# Nanobody variants against the TrpR-like protein YerC/YecD

The target, YerC/YecD from Bacillota (possibly one domain of it): MKKELHHSGSEAFYETVLKLKDADECRHFFEDICSAHELRTIEQRFQLLYLLTCGNSYSEIEAETGASSATISRASRQLNNSHCGIAGIIARSAK

The starting nanobody, numbered sequentially along its chain: QVQLQESGGGLVQPGGSLRLSCAASGTTRPLAQLGWYRQAPGKERELVASIILNGVANYAESVEGRFTISRDNVKNTLYLQMNSLKPEDTAMYYCRDEFYGSWGQGTQVTVSS

Modelled complex:
């Protein structure tokens, strides 16, 4: 039998995230559990995926974010993975 | 940084048309996703339509078929063509940059006989 889940606390973490009521509460939650550096990294990765989903070019994304073309290319590959659902989630939040 | 300014509102009779504009300044690059929202007195602000950089648009059911969102990426300007206007379309209309959450000041649309 495998020991505990590979990511101990993963179920509680995701269930707790689903309890967050608005963006302000969500920001404070992630500020409480992340270092400032960790949070900036997650936010930048999200921004890359967001801009790619909206059809921005690599040069536009480089100018906006400061990310390298290699970093943007990796985000693009992730976005095109058949199991990646983030484009659908981003489309929902467009409302 | 990015500043949004709506225009084109006014008083119009039921069945009439208006075209709203939203000029974006403070950037030379096209914005990734833009939206129109409206707020009638005593009601919550609601999404009317949104459009991403590649031109894919999404509409609230209440306006589909009557309103058309579009954008000019060279001018960095968002438009809302409103046809077949009804009294229930009366509201303050706002332009929004959907990624950064920035709002314009709003433009009033009043549909009455």
């Amino acid at each position: 039998m495998k020991k505990e889940l590979h990511h101990s606390g993963s179920e509680a973490f995701y269930e707790t995230v689903l309890k967050l009521k608005d963006a302000d509460e969500c920001r404070h939650f992630f500020e409480d559990i992340c270092s400032a550096h960790e949070l900036r990294t997650i936010e930048q990765r999200f921004q890359l995926l967001y801009l790619l989903t909206c059809g921005n070019s690599y040069s536009e994304i480089e100018a906006e974010t400061g990310a390298s073309s290699a970093t943007i290319s990796r985000a693009s590959r992730q976005l095109n993975n058949s199991h990646c659902g983030i484009a659908g989630i981003i489309a929902r939040s467009a409302k | 940084q990015v500043q949004l300014q709506e225009s084109g509102g006014g008083l119009v009779q039921p069945g009439g048309s208006l075209r709203l504009s939203c000029a974006a300044s403070g950037t030379t690059r096209p914005l990734a996703q833009l939206g129109w929202y409206r707020q009638a007195p005593g009601k919550e602000r609601e999404l009317v339509a949104s459009i991403i950089l590649n031109g894919v648009a999404n509409y609230a059911e209440s306006v589909e078929g009557r309103f058309t969102i579009s954008r000019d990426n060279v001018k960095n300007t968002l438009y809302l063509q409103m046809n077949s206007l009804k009294p229930e379309d009366t509201a303050m209309y706002y332009c929004r940059d959907e990624f950064y959450g920035s709002w314009g000041q709003g433009t009033q649309v009043t549909v009455s006989s």

All structures and binding effects described here come from computation rather than measurement.

Mutant 1. Changing R to K at position 29, in the nanobody's CDR1, is predicted to impair binding. In the starting design, which is our baseline, R29 forms a salt bridge with target E64 and rests against A63 and E64. Lysine keeps the charge but is shorter and offers fewer hydrogen bonds, which may matter in this setting. The mutant has no reliably modelled pose, so that remains a guess.

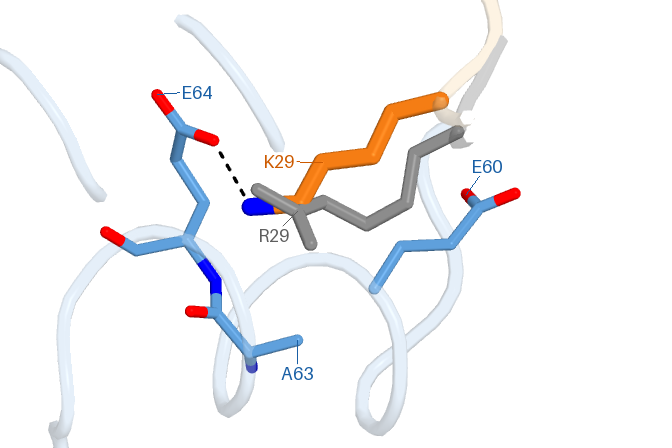
R to K at position 29 near target E60, A63 and E64, with the old side chain gray, the new one orange and target residues blue. Only one of the repeated predictions is pictured each time, with dashes for its possible hydrogen bonds; the text goes by what most predictions agree on, which may be fewer bonds.

Mutant 2. R to K at position 29 together with F to T at position 99 gives a poorer predicted binder. F99, in CDR3, lies against target F46, Q47 and Y50, a surface that small, polar threonine would cover less well. The pose is again uncertain, and since K29 alone already causes a setback, we cannot separate out the effect of T99.

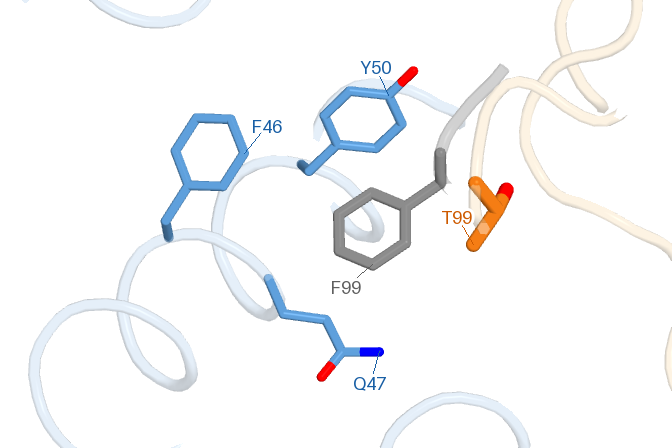
F to T at position 99, overlaid on the baseline pose, with target F46, Q47 and Y50.

Mutant 3. With A to I at position 32 and F to N at position 99, predicted binding is impaired. A32, in CDR1, touches target C54, where branched isoleucine could be crowded. Asparagine puts a polar amide where F99 meets the target's aromatic rings. Either could be costly, but there is no dependable pose to inspect.

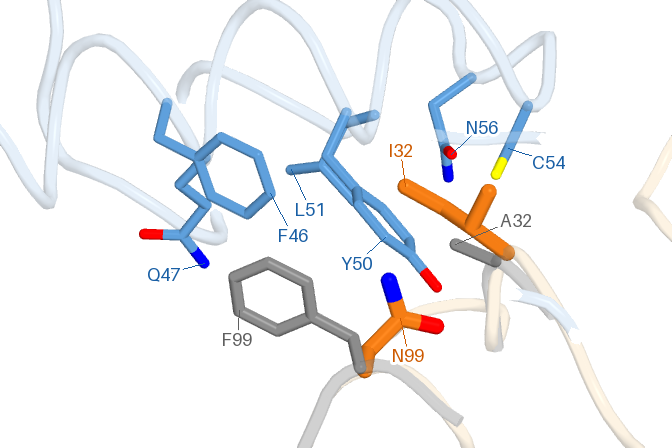
A to I at position 32 and F to N at position 99, overlaid on the baseline pose, with target F46, Q47, Y50 and C54.

Mutant 4. I to K at position 52 and Y to L at position 100 make a poorer predicted binder, with no settled pose. I52, in CDR2, sits against target C54, and lysine would bring a charge to this largely nonpolar contact. Y100, in CDR3, hydrogen bonds to target Q47 and E64, which a leucine side chain cannot do.

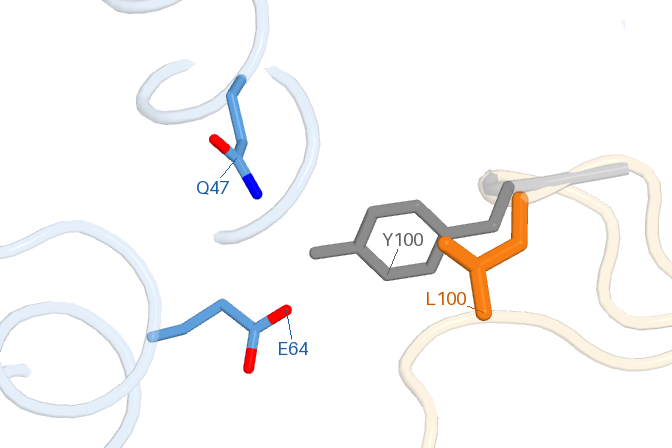
Y to L at position 100, overlaid on the baseline pose, with target Q47 and E64.

Mutant 5. The combination of P to R at position 30, L to A at position 53 and F to L at position 99 is predicted to impair binding. In the baseline, P30 only grazes target N56 and E60. Binder L53 makes a backbone hydrogen bond with target C54 and leans on N56. Alanine could keep that bond but would offer less surface, as would leucine in place of F99. The mutant cannot be placed reliably, so the cause stays open.

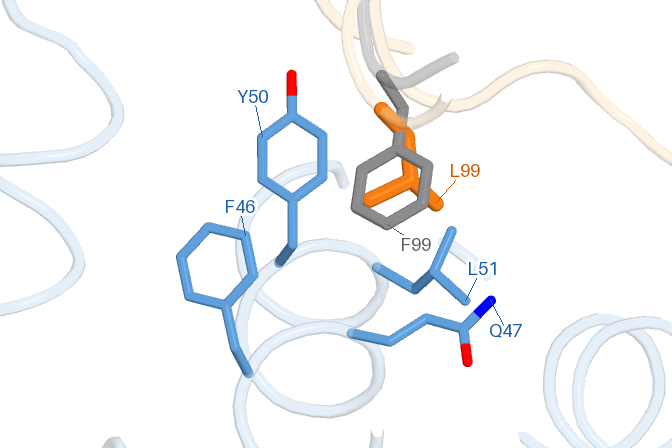
F to L at position 99, with target F46, Q47, Y50 and L51.

Mutant 6. A poorer predicted binder results from E to N at position 98 plus F to L at position 99. E98, in CDR3, hardly reaches target Y50, whereas F99 is well engaged. Losing the ring is therefore the more obvious suspect, although the pose is uncertain and removing the charge could also affect the loop.

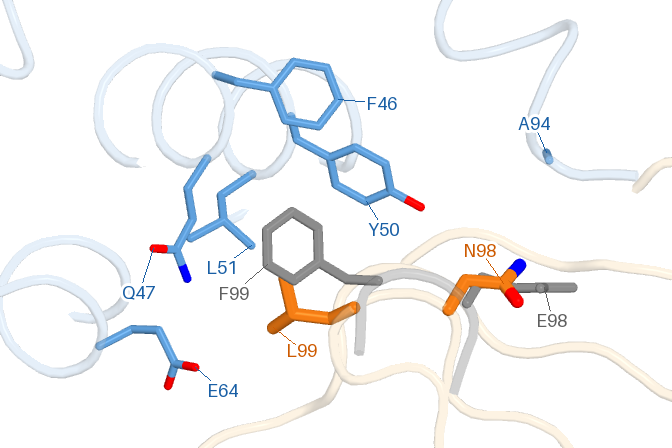
E to N at position 98 and F to L at position 99, overlaid on the baseline pose, with target F46, Q47 and Y50.

Mutant 7. E to D at position 98, paired with F to L at position 99, is predicted to impair binding and yields no trustworthy pose. Aspartate retains the negative charge, so charge loss cannot explain this result. The recurring L99 suggests that leucine replaces phenylalanine poorly against target Y50 and its neighbours, though that change is not tested alone.

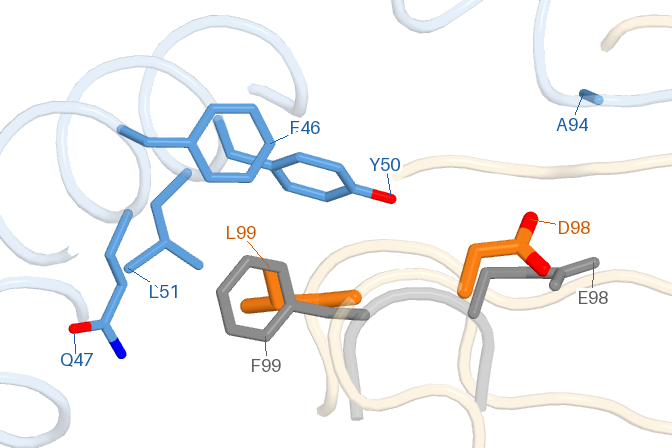
E to D at position 98 and F to L at position 99, with target F46, Q47, Y50 and L51.

Mutant 8. A to P at position 32 and I to L at position 52 give a better predicted binder. Both old residues touch target C54. P32 now also reaches target L51, and L52 adds target T53, so a closer fit around this helix end is a plausible reason. Elsewhere, binder N54 settles against target C54, and binder N58 hydrogen bonds to the backbone of target A91. F99 trades target F46 for L51, and Y100 loses its bond to target Q47. Both changes enter the baseline.

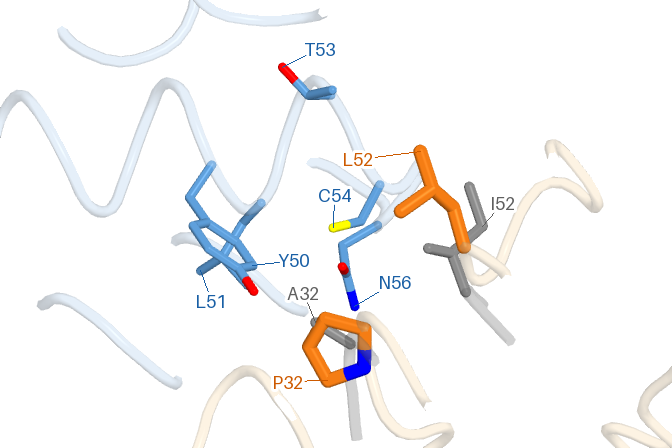
A to P at position 32 and I to L at position 52, with target L51, T53 and C54.

Mutant 9. L to P at position 52 with Y to L at position 100 is predicted to impair binding severely. Proline has less reach than L52 toward target T53 and C54, and it could distort the neighbouring CDR2 backbone. Leucine cannot reproduce the hydrogen bond from Y100 to target E64. With no credible pose, we cannot divide the blame.

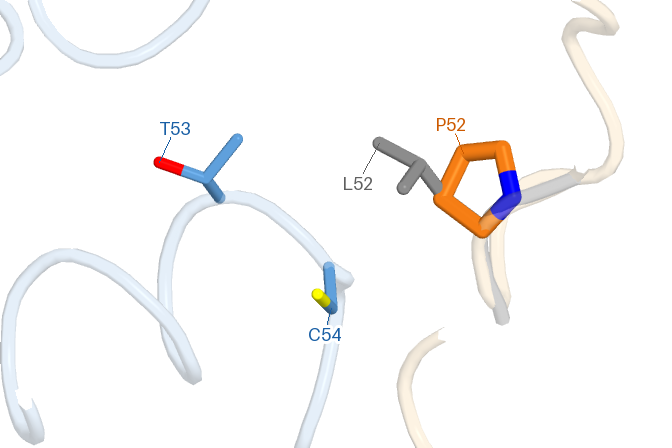
L to P at position 52, overlaid on the baseline pose, with target T53 and C54.

Mutant 10. Making R to H at position 29 and P to S at position 32 produces a poorer predicted binder. Histidine, shorter and mostly neutral, touches target E60 but lacks the salt bridge to E64. Serine keeps the contact with target C54 and gives up L51. Binder L53 picks up target G55, which apparently does not make up for these losses.

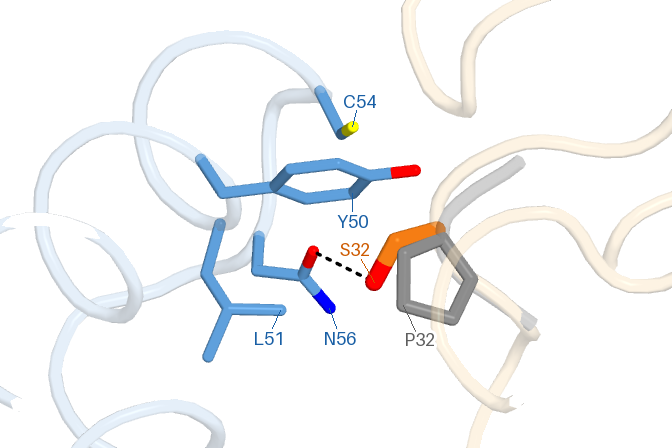
P to S at position 32, with target Y50, L51, C54 and N56.

Mutant 11. Q to H at position 33 and A to P at position 57 are together predicted to improve binding. Q33, in CDR1, hydrogen bonds to target Y50 and the backbone of I90. H33 keeps the bond to Y50 and, in place of the other, sets its ring against both residues. Position 57, in CDR2, has no consistent target contact before or after. The histidine offers the visible explanation, but proline might help by stiffening the loop. The baseline takes on both.

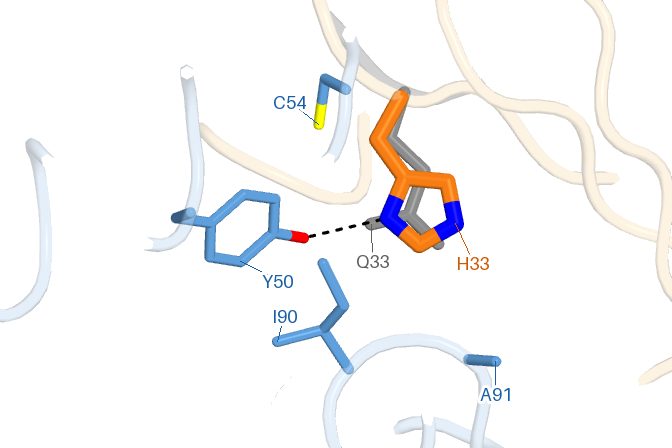
Q to H at position 33, with target Y50, C54, I90 and A91.

Mutant 12. Changing L to F at position 52 yields a better predicted binder. The larger ring keeps target T53 and C54 and extends to A87 and I90, probably filling nonpolar space between these helices. Binder N58 also comes to rest on target A91, while binder L53 loses its packing against target C54 and binder N54 its bond to the backbone of target T53. Because this is a single change, the net gain belongs to F52, which joins the baseline.

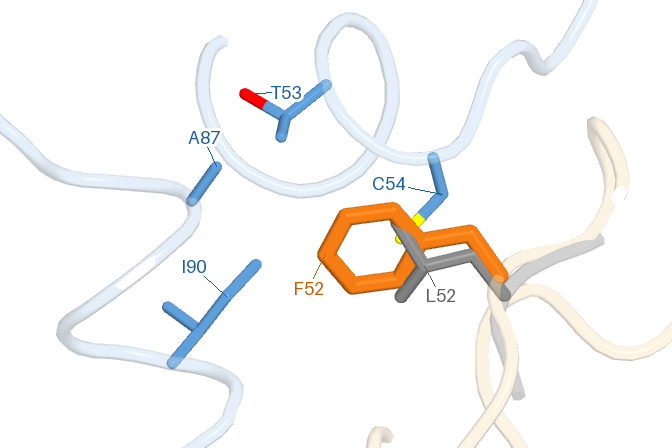
L to F at position 52, with target T53, C54, A87 and I90.

Mutant 13. N to D at position 58 and E to W at position 98 make a much poorer predicted binder. N58, in CDR2, lies against target A91 and hydrogen bonds to its backbone, whereas D58 scarcely touches it. Aspartate cannot donate a hydrogen bond to a backbone carbonyl, which may explain the loss. W98, like E98, only brushes target Y50 and A94, though its bulk could matter indirectly. F52 also shifts from target A87 to A91.

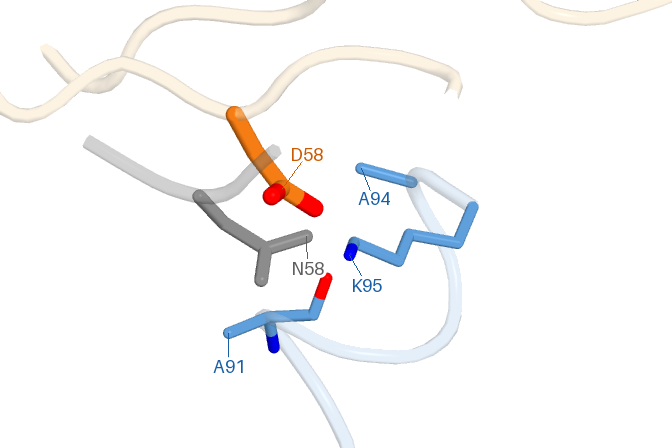
N to D at position 58, with target A91, A94 and K95.

Mutant 14. Changing N to Y at position 54, in CDR2, is predicted to impair binding greatly. Tyrosine retains the backbone hydrogen bond with target C54 but trades packing there for G55, N56 and a hydrogen bond to E60. Meanwhile, binder P30, F52 and N58 lose their packing against target E60, A87 and A91, respectively. The bulky ring seems to gain its own contacts by unsettling the wider fit.

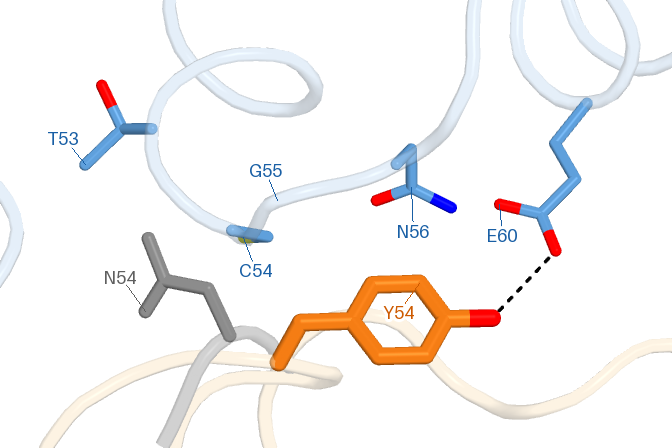
N to Y at position 54, with target C54, G55, N56 and E60.

Mutant 15. H to L at position 33, R to Y at position 96 and F to W at position 99 add up to a far poorer predicted binder. Leucine cannot make the hydrogen bond from H33 to target Y50. Tryptophan may be too large where F99 meets target Y50, L51 and E64. R96, in CDR3, has only a marginal contact with target A94. No reliable pose emerges to tell these effects apart.

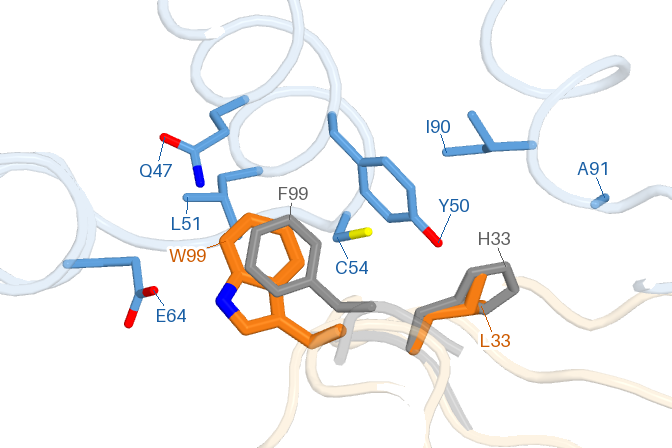
H to L at position 33 and F to W at position 99, overlaid on the baseline pose, with target Y50, L51, E64 and I90.

Mutant 16. R to K at position 29, P to R at position 30 and Y to K at position 100 are predicted to improve binding. K29 preserves the salt bridge to target E64. R30 turns a simple contact with target E60 into a salt bridge, and K100 forms one with E64 where tyrosine had a hydrogen bond. Binder N54 regains its bond to the backbone of target T53. Better charge matching is the likely explanation, and all three changes are kept. Notice that K29 impairs predicted binding in mutant 1, so its effect may depend on its surroundings, or its partners may outweigh it here.

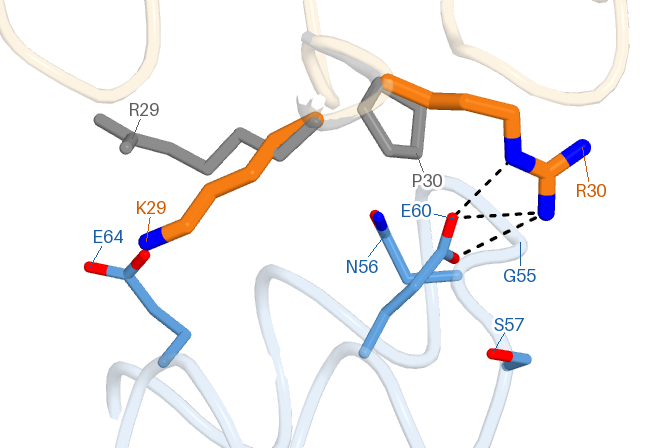
R to K at position 29 and P to R at position 30, with target N56, E60 and E64.

The best design overall is mutant 16, a far better predicted binder than the start, with a confidently modelled interface. It carries K29, R30, P32, H33, F52, P57 and K100.

Its sequence: QVQLQESGGGLVQPGGSLRLSCAASGTTKRLPHLGWYRQAPGKERELVASIFLNGVPNYAESVEGRFTISRDNVKNTLYLQMNSLKPEDTAMYYCRDEFKGSWGQGTQVTVSS

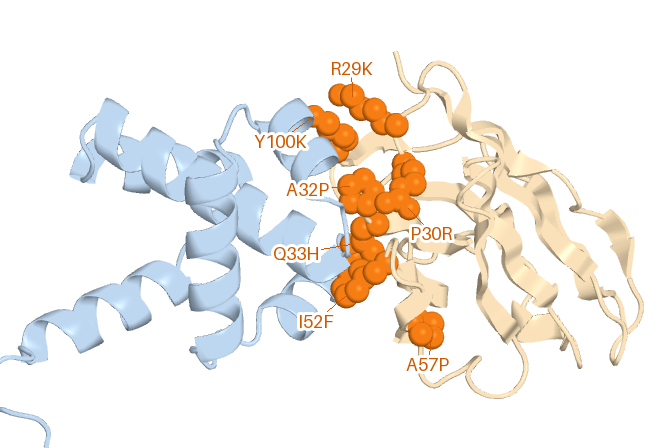
The final complex, with the target pale blue, the nanobody pale orange and the side chains that differ from the start as orange spheres.

The predictions favor a binder that covers the target's largely nonpolar surface with well-fitted rings. Binder F52 spans target T53, C54, A87 and I90, and is the one gain isolated by a single change. Compact P32 meets target L51 and C54, H33 combines packing with a hydrogen bond to target Y50, and F99 covers target Q47, Y50, L51 and E64. Beside this surface, the target's acidic E60 and E64 suit long, positive side chains at binder positions 29, 30 and 100.

The predictions also favor keeping the backbone hydrogen bonds from binder L53 and N54 to target C54, with a small residue at binder position 54 and a hydrogen bond donor at 58 for the backbone of target A91. Framework Y37 and L47 add contacts with target A94 and S93 but are untested. The clearest thing to avoid is a bulky ring at binder position 54. Replacing F99, or introducing H29, S32, L33, K52, P52, D58 or L100, also goes with poorer predicted binding, though always in combination with other changes.